User: What surface does this nanobody cover on its target, a bacterial histone acetyltransferase Rv0428c-like SH3 domain-containing protein?

Target: MPPRQNAVAPGDVGKRVSFQYELPNGYVGEAVGILEAWDEPANTYLVRNRDGELVRVPALGVRYGKVIGR

Starting nanobody: QVQLVESGGGSVQAGGSLRLSCAASGVTLSTYAMGWFRQAPGKQREFVAAIYWASGSTYYADSVKGRFTITRDNAKNTMYLQMDSLKPEDTAVYYCNAKDFGYGSGPKTYWGQGTQVTVSS

Model: The modelled site takes in the target's N-terminal tail, M1 to R4, and a strand and loop from E22 to N25. It also includes P41 to N43, P58, helical L60 and G61, and strand residues R63 and Y64. The starting nanobody, our first working design, has no reliable placement, so its own contacts are unknown.

All structures and binding changes here are computed, and none is confirmed by measurement. Numbering is sequential along each chain and follows no antibody scheme.

User: After Y52→A + Y103→F, in the binder's CDR2 and CDR3, does it attach better than before?

Model: No, it is predicted to attach less well, and its placement stays uncertain. One swap removes an aromatic ring and the other a hydroxyl, but their effects cannot be separated.

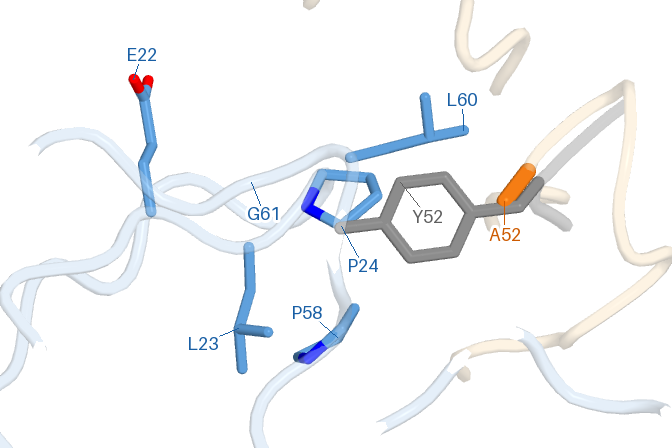
Y52→A near target P24, P58 and L60, with the old side chain gray, the new one orange and target residues blue. Throughout, dashed lines are the polar contacts of just the one model drawn; the text follows the consensus of the predictions, so the two can differ.

User: Is the CDR3 mutant P107→A worse at binding than the working design?

Model: No, it is predicted to be equivalent, still without a settled pose. Releasing proline's constraint on the backbone seems to matter little here.

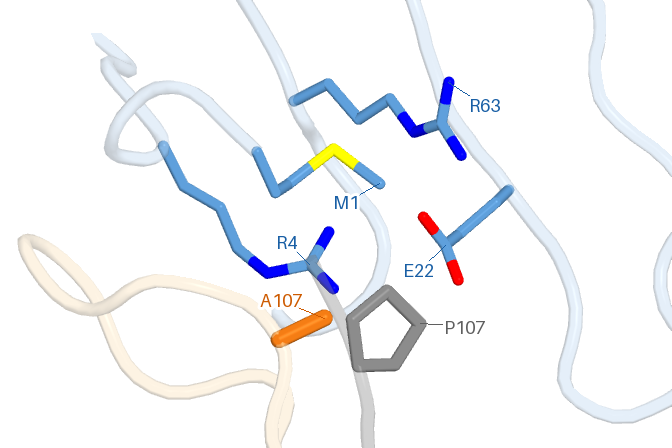
P107→A with target M1, R4, E22 and R63.

User: Does S55→T, in CDR2, reduce the binder's affinity?

Model: No, computed affinity stays about as it is. Threonine keeps the hydroxyl and adds a methyl group, which leaves the pose unresolved.

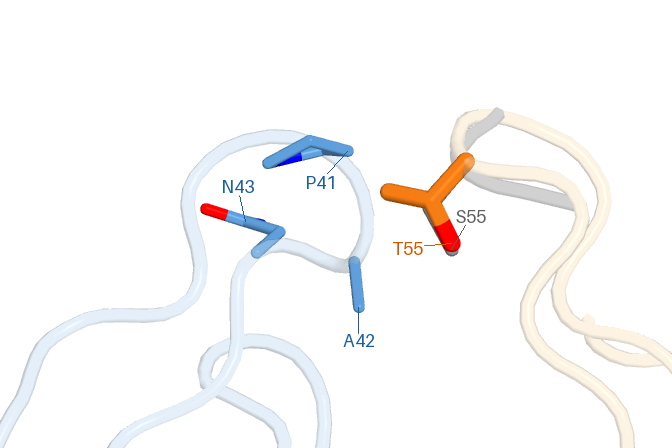
S55→T with target P41, A42 and N43.

User: Does Y59→R, also in CDR2, weaken or strengthen the grip?

Model: It weakens the predicted grip. An aromatic ring gives way to a flexible, positive side chain, but there are no dependable contacts to explain the loss.

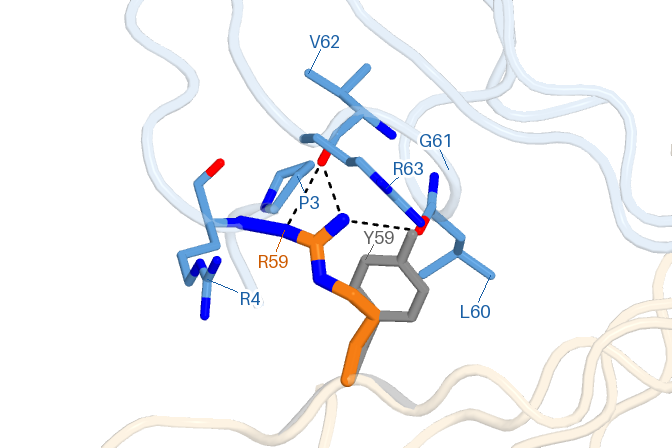
Y59→R near target R4, L60 and R63, with the old binder laid onto the new pose.

User: What happens to binding with P107→V?

Model: Predicted binding stays put. The valine just grazes target E22, apparently too lightly to help, so the starting sequence remains the working design.

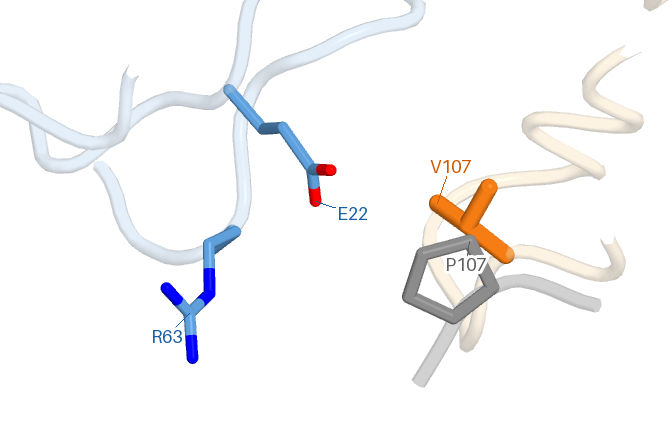
P107→V with target E22 and R63.

User: Does the S55→W mutant bind better or worse than the working design?

Model: Neither, it is expected to bind about the same. Even this much larger side chain leaves the nanobody without a clear position on the target.

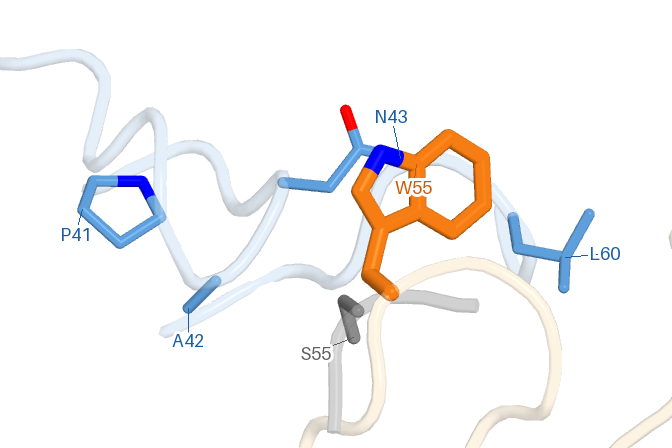
S55→W with target P41, A42, N43 and L60.

User: After F101→L + Y103→R, both in CDR3, does the binder attach better?

Model: No, it is modelled as attaching less well, with the pose still in doubt. The loop loses two aromatic rings and gains a charge, and this mutant alone cannot show which change matters.

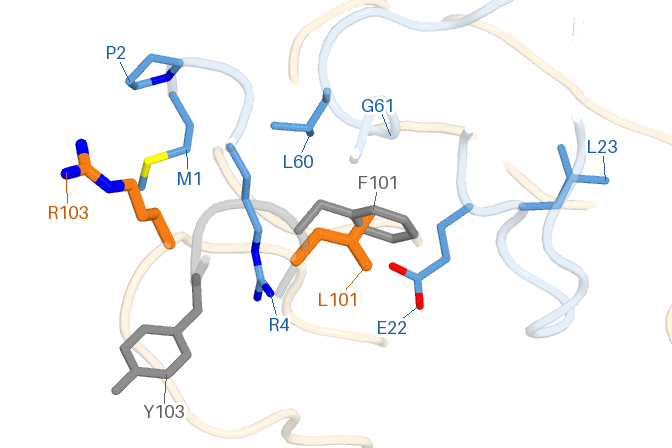
F101→L + Y103→R with target M1, R4, E22 and L60.

User: Is A33→F + G106→Y, in CDR1 and CDR3, worse than the working design?

Model: Yes, predicted binding is worse. Two bulky rings in place of tiny residues might crowd the loops, though there is no trustworthy pose to check that against.

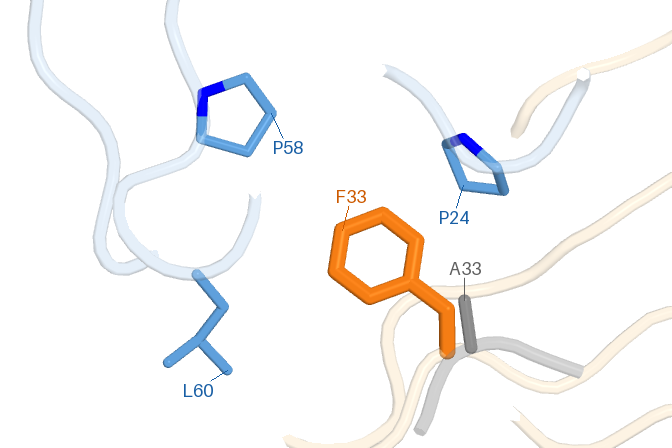
The A33→F swap with target P24, P58 and L60.

User: Does A50→V, in CDR2, reduce affinity?

Model: Yes, it reduces computed affinity. The position may have little room for a branched side chain, but with the placement unresolved that is only a guess.

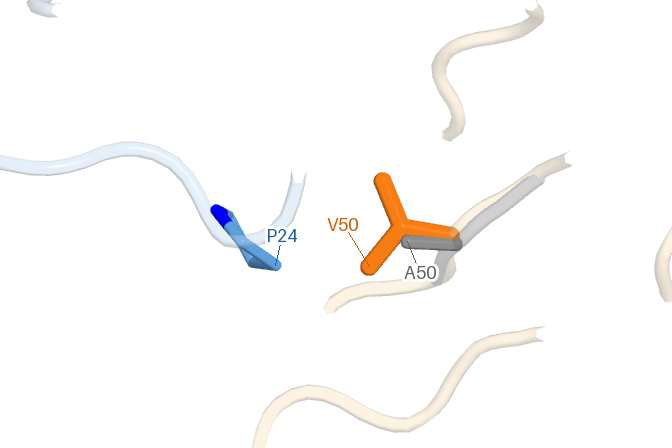
A50→V near target P24, with the old binder laid onto the new pose.

User: Does F101→L on its own weaken or strengthen the grip?

Model: It weakens the modelled grip, again with no firm pose. Leucine is still hydrophobic, so the size or flatness of phenylalanine may be what counts.

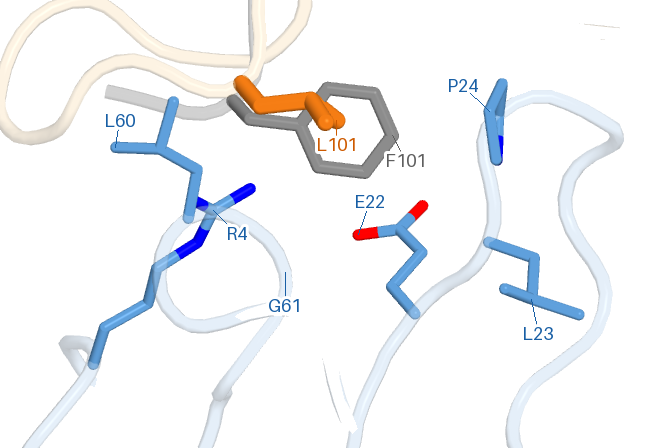
F101→L with target R4, E22, P24 and L60.

User: What happens to binding with Y52→W?

Model: Predicted binding increases greatly, and this mutant becomes the working design. The nanobody now has a credible pose, with its W52 resting against target P24, P58 and L60. Two prolines and a leucine offer a nonpolar surface, and tryptophan's broad double ring probably covers it more fully than tyrosine can.

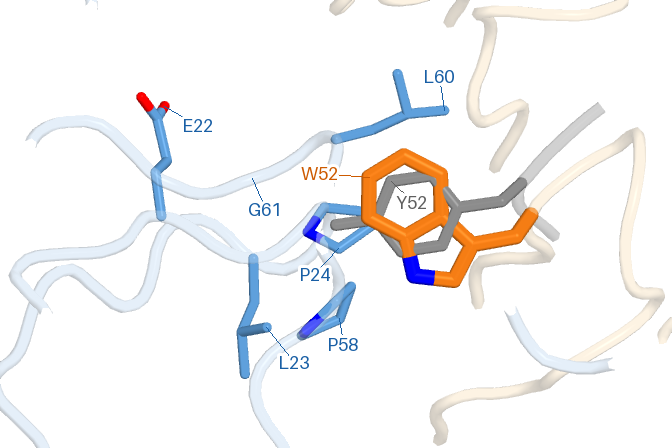
Y52→W with target P24, P58, L60 and G61.

User: In that pose, binder F101 lies against target E22, P24, L60 and G61. Does F101→L bind better or worse in this setting?

Model: Far worse, as predicted binding drops sharply and the pose becomes unreliable again. Binder F101 and W52 share target P24 and L60, so they probably form a joint aromatic anchor that the smaller leucine cannot complete. That fits the earlier loss with the same swap.

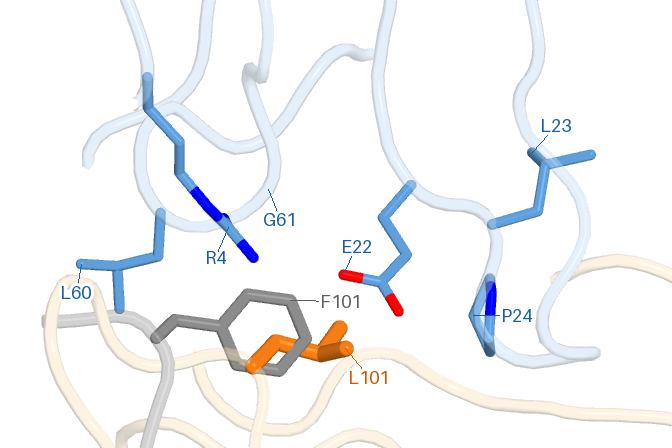
F101→L with target E22, P24, L60 and G61.

User: Binder G106 only brushes target M1 and R4. After G106→F, does the nanobody attach better?

Model: No, it is predicted to attach about as before. The new ring leans on target M1 and R63, but both are flexible side chains, and covering them may yield little. The swap is not kept.

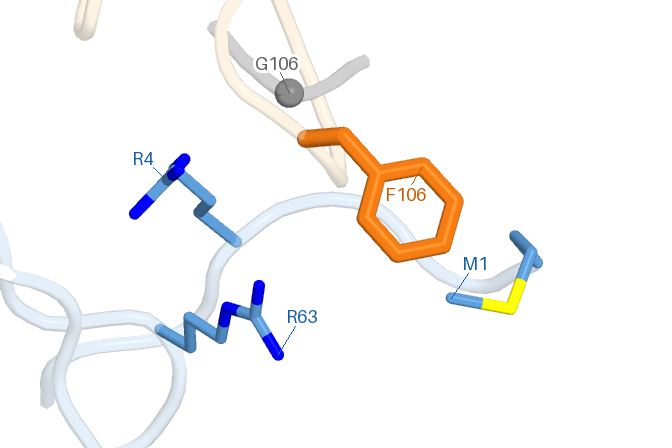
G106→F with target M1, R4 and R63.

User: Binder P107 sits against target E22. Is P107→I worse than the working design?

Model: No, computed binding is equivalent. Isoleucine keeps the contact with target E22, while binder F101 loses its own contact with that residue. One nonpolar side chain seems to stand in for another, and proline stays.

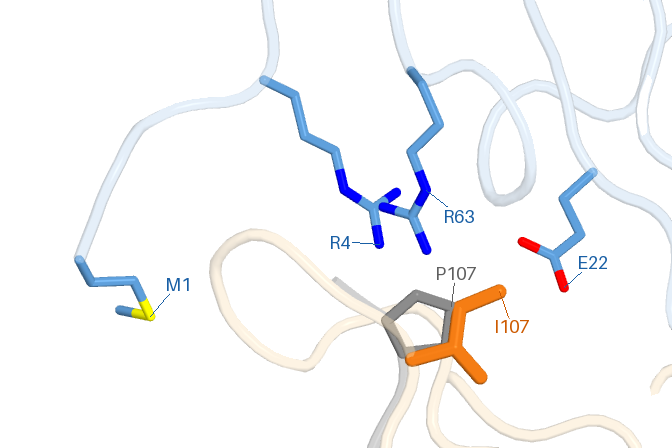
P107→I with target M1, R4, E22 and R63.

User: Binder S105, in CDR3, makes only glancing contact with target M1. Does S105→I reduce affinity?

Model: No, predicted affinity is essentially unchanged. Isoleucine also hardly reaches target M1, so its extra nonpolar surface probably goes unused in this pose. The working design keeps serine.

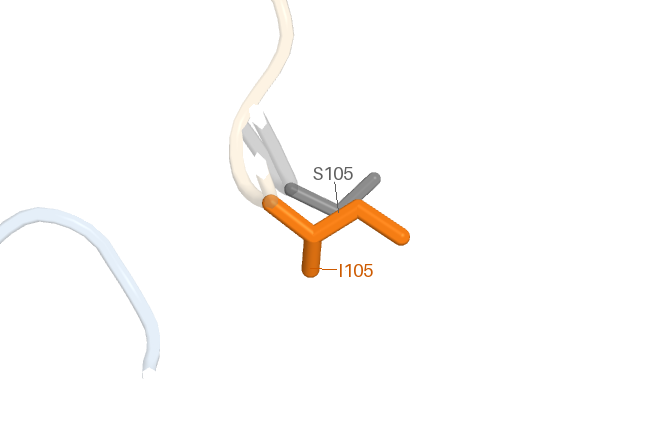
S105→I, with no target residue close enough to be drawn.

User: Does P107→N, replacing the proline that rests on target E22, weaken or strengthen the grip?

Model: It weakens the predicted grip. Yet the asparagine hydrogen-bonds to target E22, binder K99 forms a salt bridge with the same glutamate, and binder A50 and Y103 gain contacts with target P24 and R4, respectively.

These gains do not explain the loss. Since alanine, valine and isoleucine are tolerated here, one possibility is that stripping water from a polar amide costs more than its hydrogen bond returns.

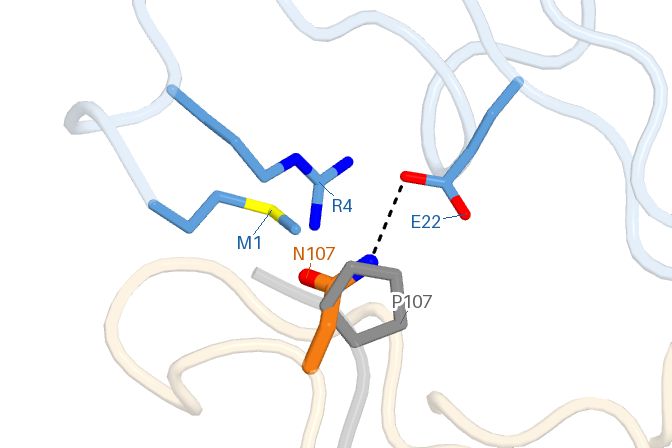
P107→N with target M1, R4 and E22.

User: Binder W52 covers target P24, P58 and L60. What happens to binding with W52→R?

Model: Predicted binding decreases steeply, and the nanobody can no longer be placed with confidence. Arginine is large, but its charge and narrow, flexible chain probably suit this nonpolar patch poorly. Tryptophan stays.

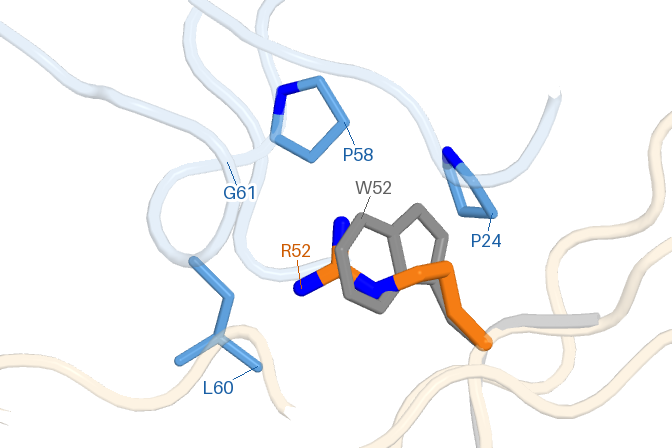
W52→R near target P24, P58, L60 and G61, with the mutant laid onto the earlier design's pose.

User: Binder S55 rests on target A42, and binder G106 skims target M1 and R4. Does S55→T + G106→P bind better or worse?

Model: Better. Predicted binding improves, and both swaps join W52 in the working design. T55 still rests on target A42, and P106 only grazes target E22. The gains appear nearby, where the backbone of binder G104 hydrogen-bonds to target R4, and binder S105 lies against R4 and hydrogen-bonds to target E22.

Proline may hold CDR3 in a shape that presents those neighbors to the target. However, neither swap is tested alone alongside W52, so the credit belongs to the pair.

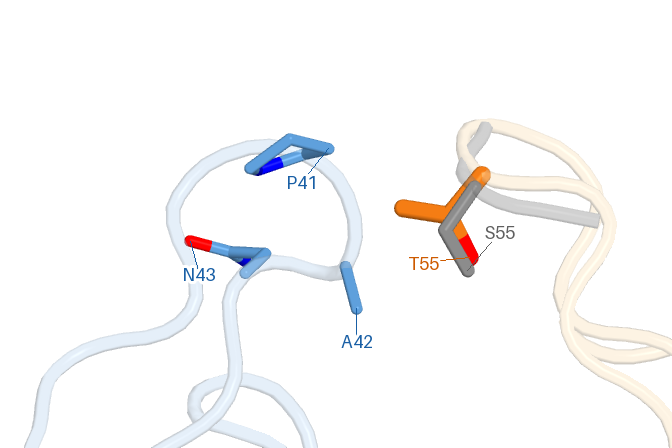
The S55→T swap with target P41, A42 and N43.

User: Binder S105 now touches target R4 and hydrogen-bonds to target E22 and R63. After S105→I, does the nanobody attach better?

Model: Yes, it is predicted to attach better, and the swap is carried forward. The serine hydroxyl is gone, but I105 nestles against target P3, R4, R63 and Y64, and its backbone hydrogen-bonds to the backbone of target P2.

Proline, a tyrosine ring and the carbon stems of two arginines can all accommodate a branched hydrophobic side chain. The same swap makes no predicted difference before S55→T + G106→P, which suggests that the pair brings position 105 within reach of this surface.

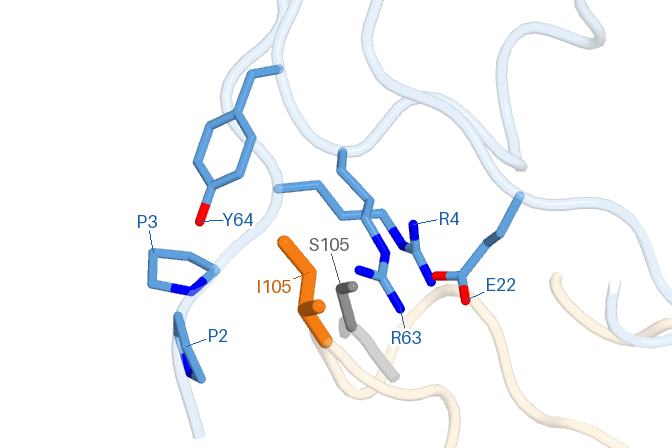
S105→I with target P2, P3, R4, E22, R63 and Y64.

User: Which design comes out best overall?

Model: The one carrying Y52→W + S55→T + S105→I + G106→P. It is predicted to bind far better than the starting nanobody, and its interface is modelled with confidence.

Final nanobody: QVQLVESGGGSVQAGGSLRLSCAASGVTLSTYAMGWFRQAPGKQREFVAAIWWATGSTYYADSVKGRFTITRDNAKNTMYLQMDSLKPEDTAVYYCNAKDFGYGIPPKTYWGQGTQVTVSS

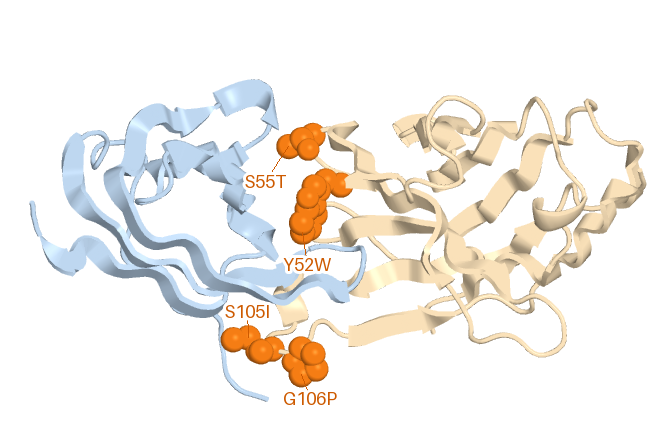
The whole final complex, with the target pale blue, the binder pale orange and side chains that differ from the start as orange spheres.

User: What does this target want from a binder?

Model: Above all, the predictions favor two aromatic side chains around target P24 and L60: tryptophan at binder position 52 and phenylalanine at 101. Next they favor a CDR3 that follows the target's N-terminal tail, with backbone hydrogen bonds from binder F101 and G104 to target R4, and from binder I105 to target P2. Hydrophobic isoleucine at 105 is favored once T55 and P106 are present, so a neutral swap can be worth revisiting after its neighbors change.

Around that core, binder A33, A50 and Y59 also meet target P24, while binder T31, F47 and Y103 touch target L60, N25 and M1, respectively.

The predictions argue most strongly against arginine at 52 and leucine at 101. At 107 they tolerate nonpolar residues but disfavor asparagine, despite its added contacts. They also disfavor A50→V, Y59→R and the pair A33→F + G106→Y, though those results come from designs with uncertain poses.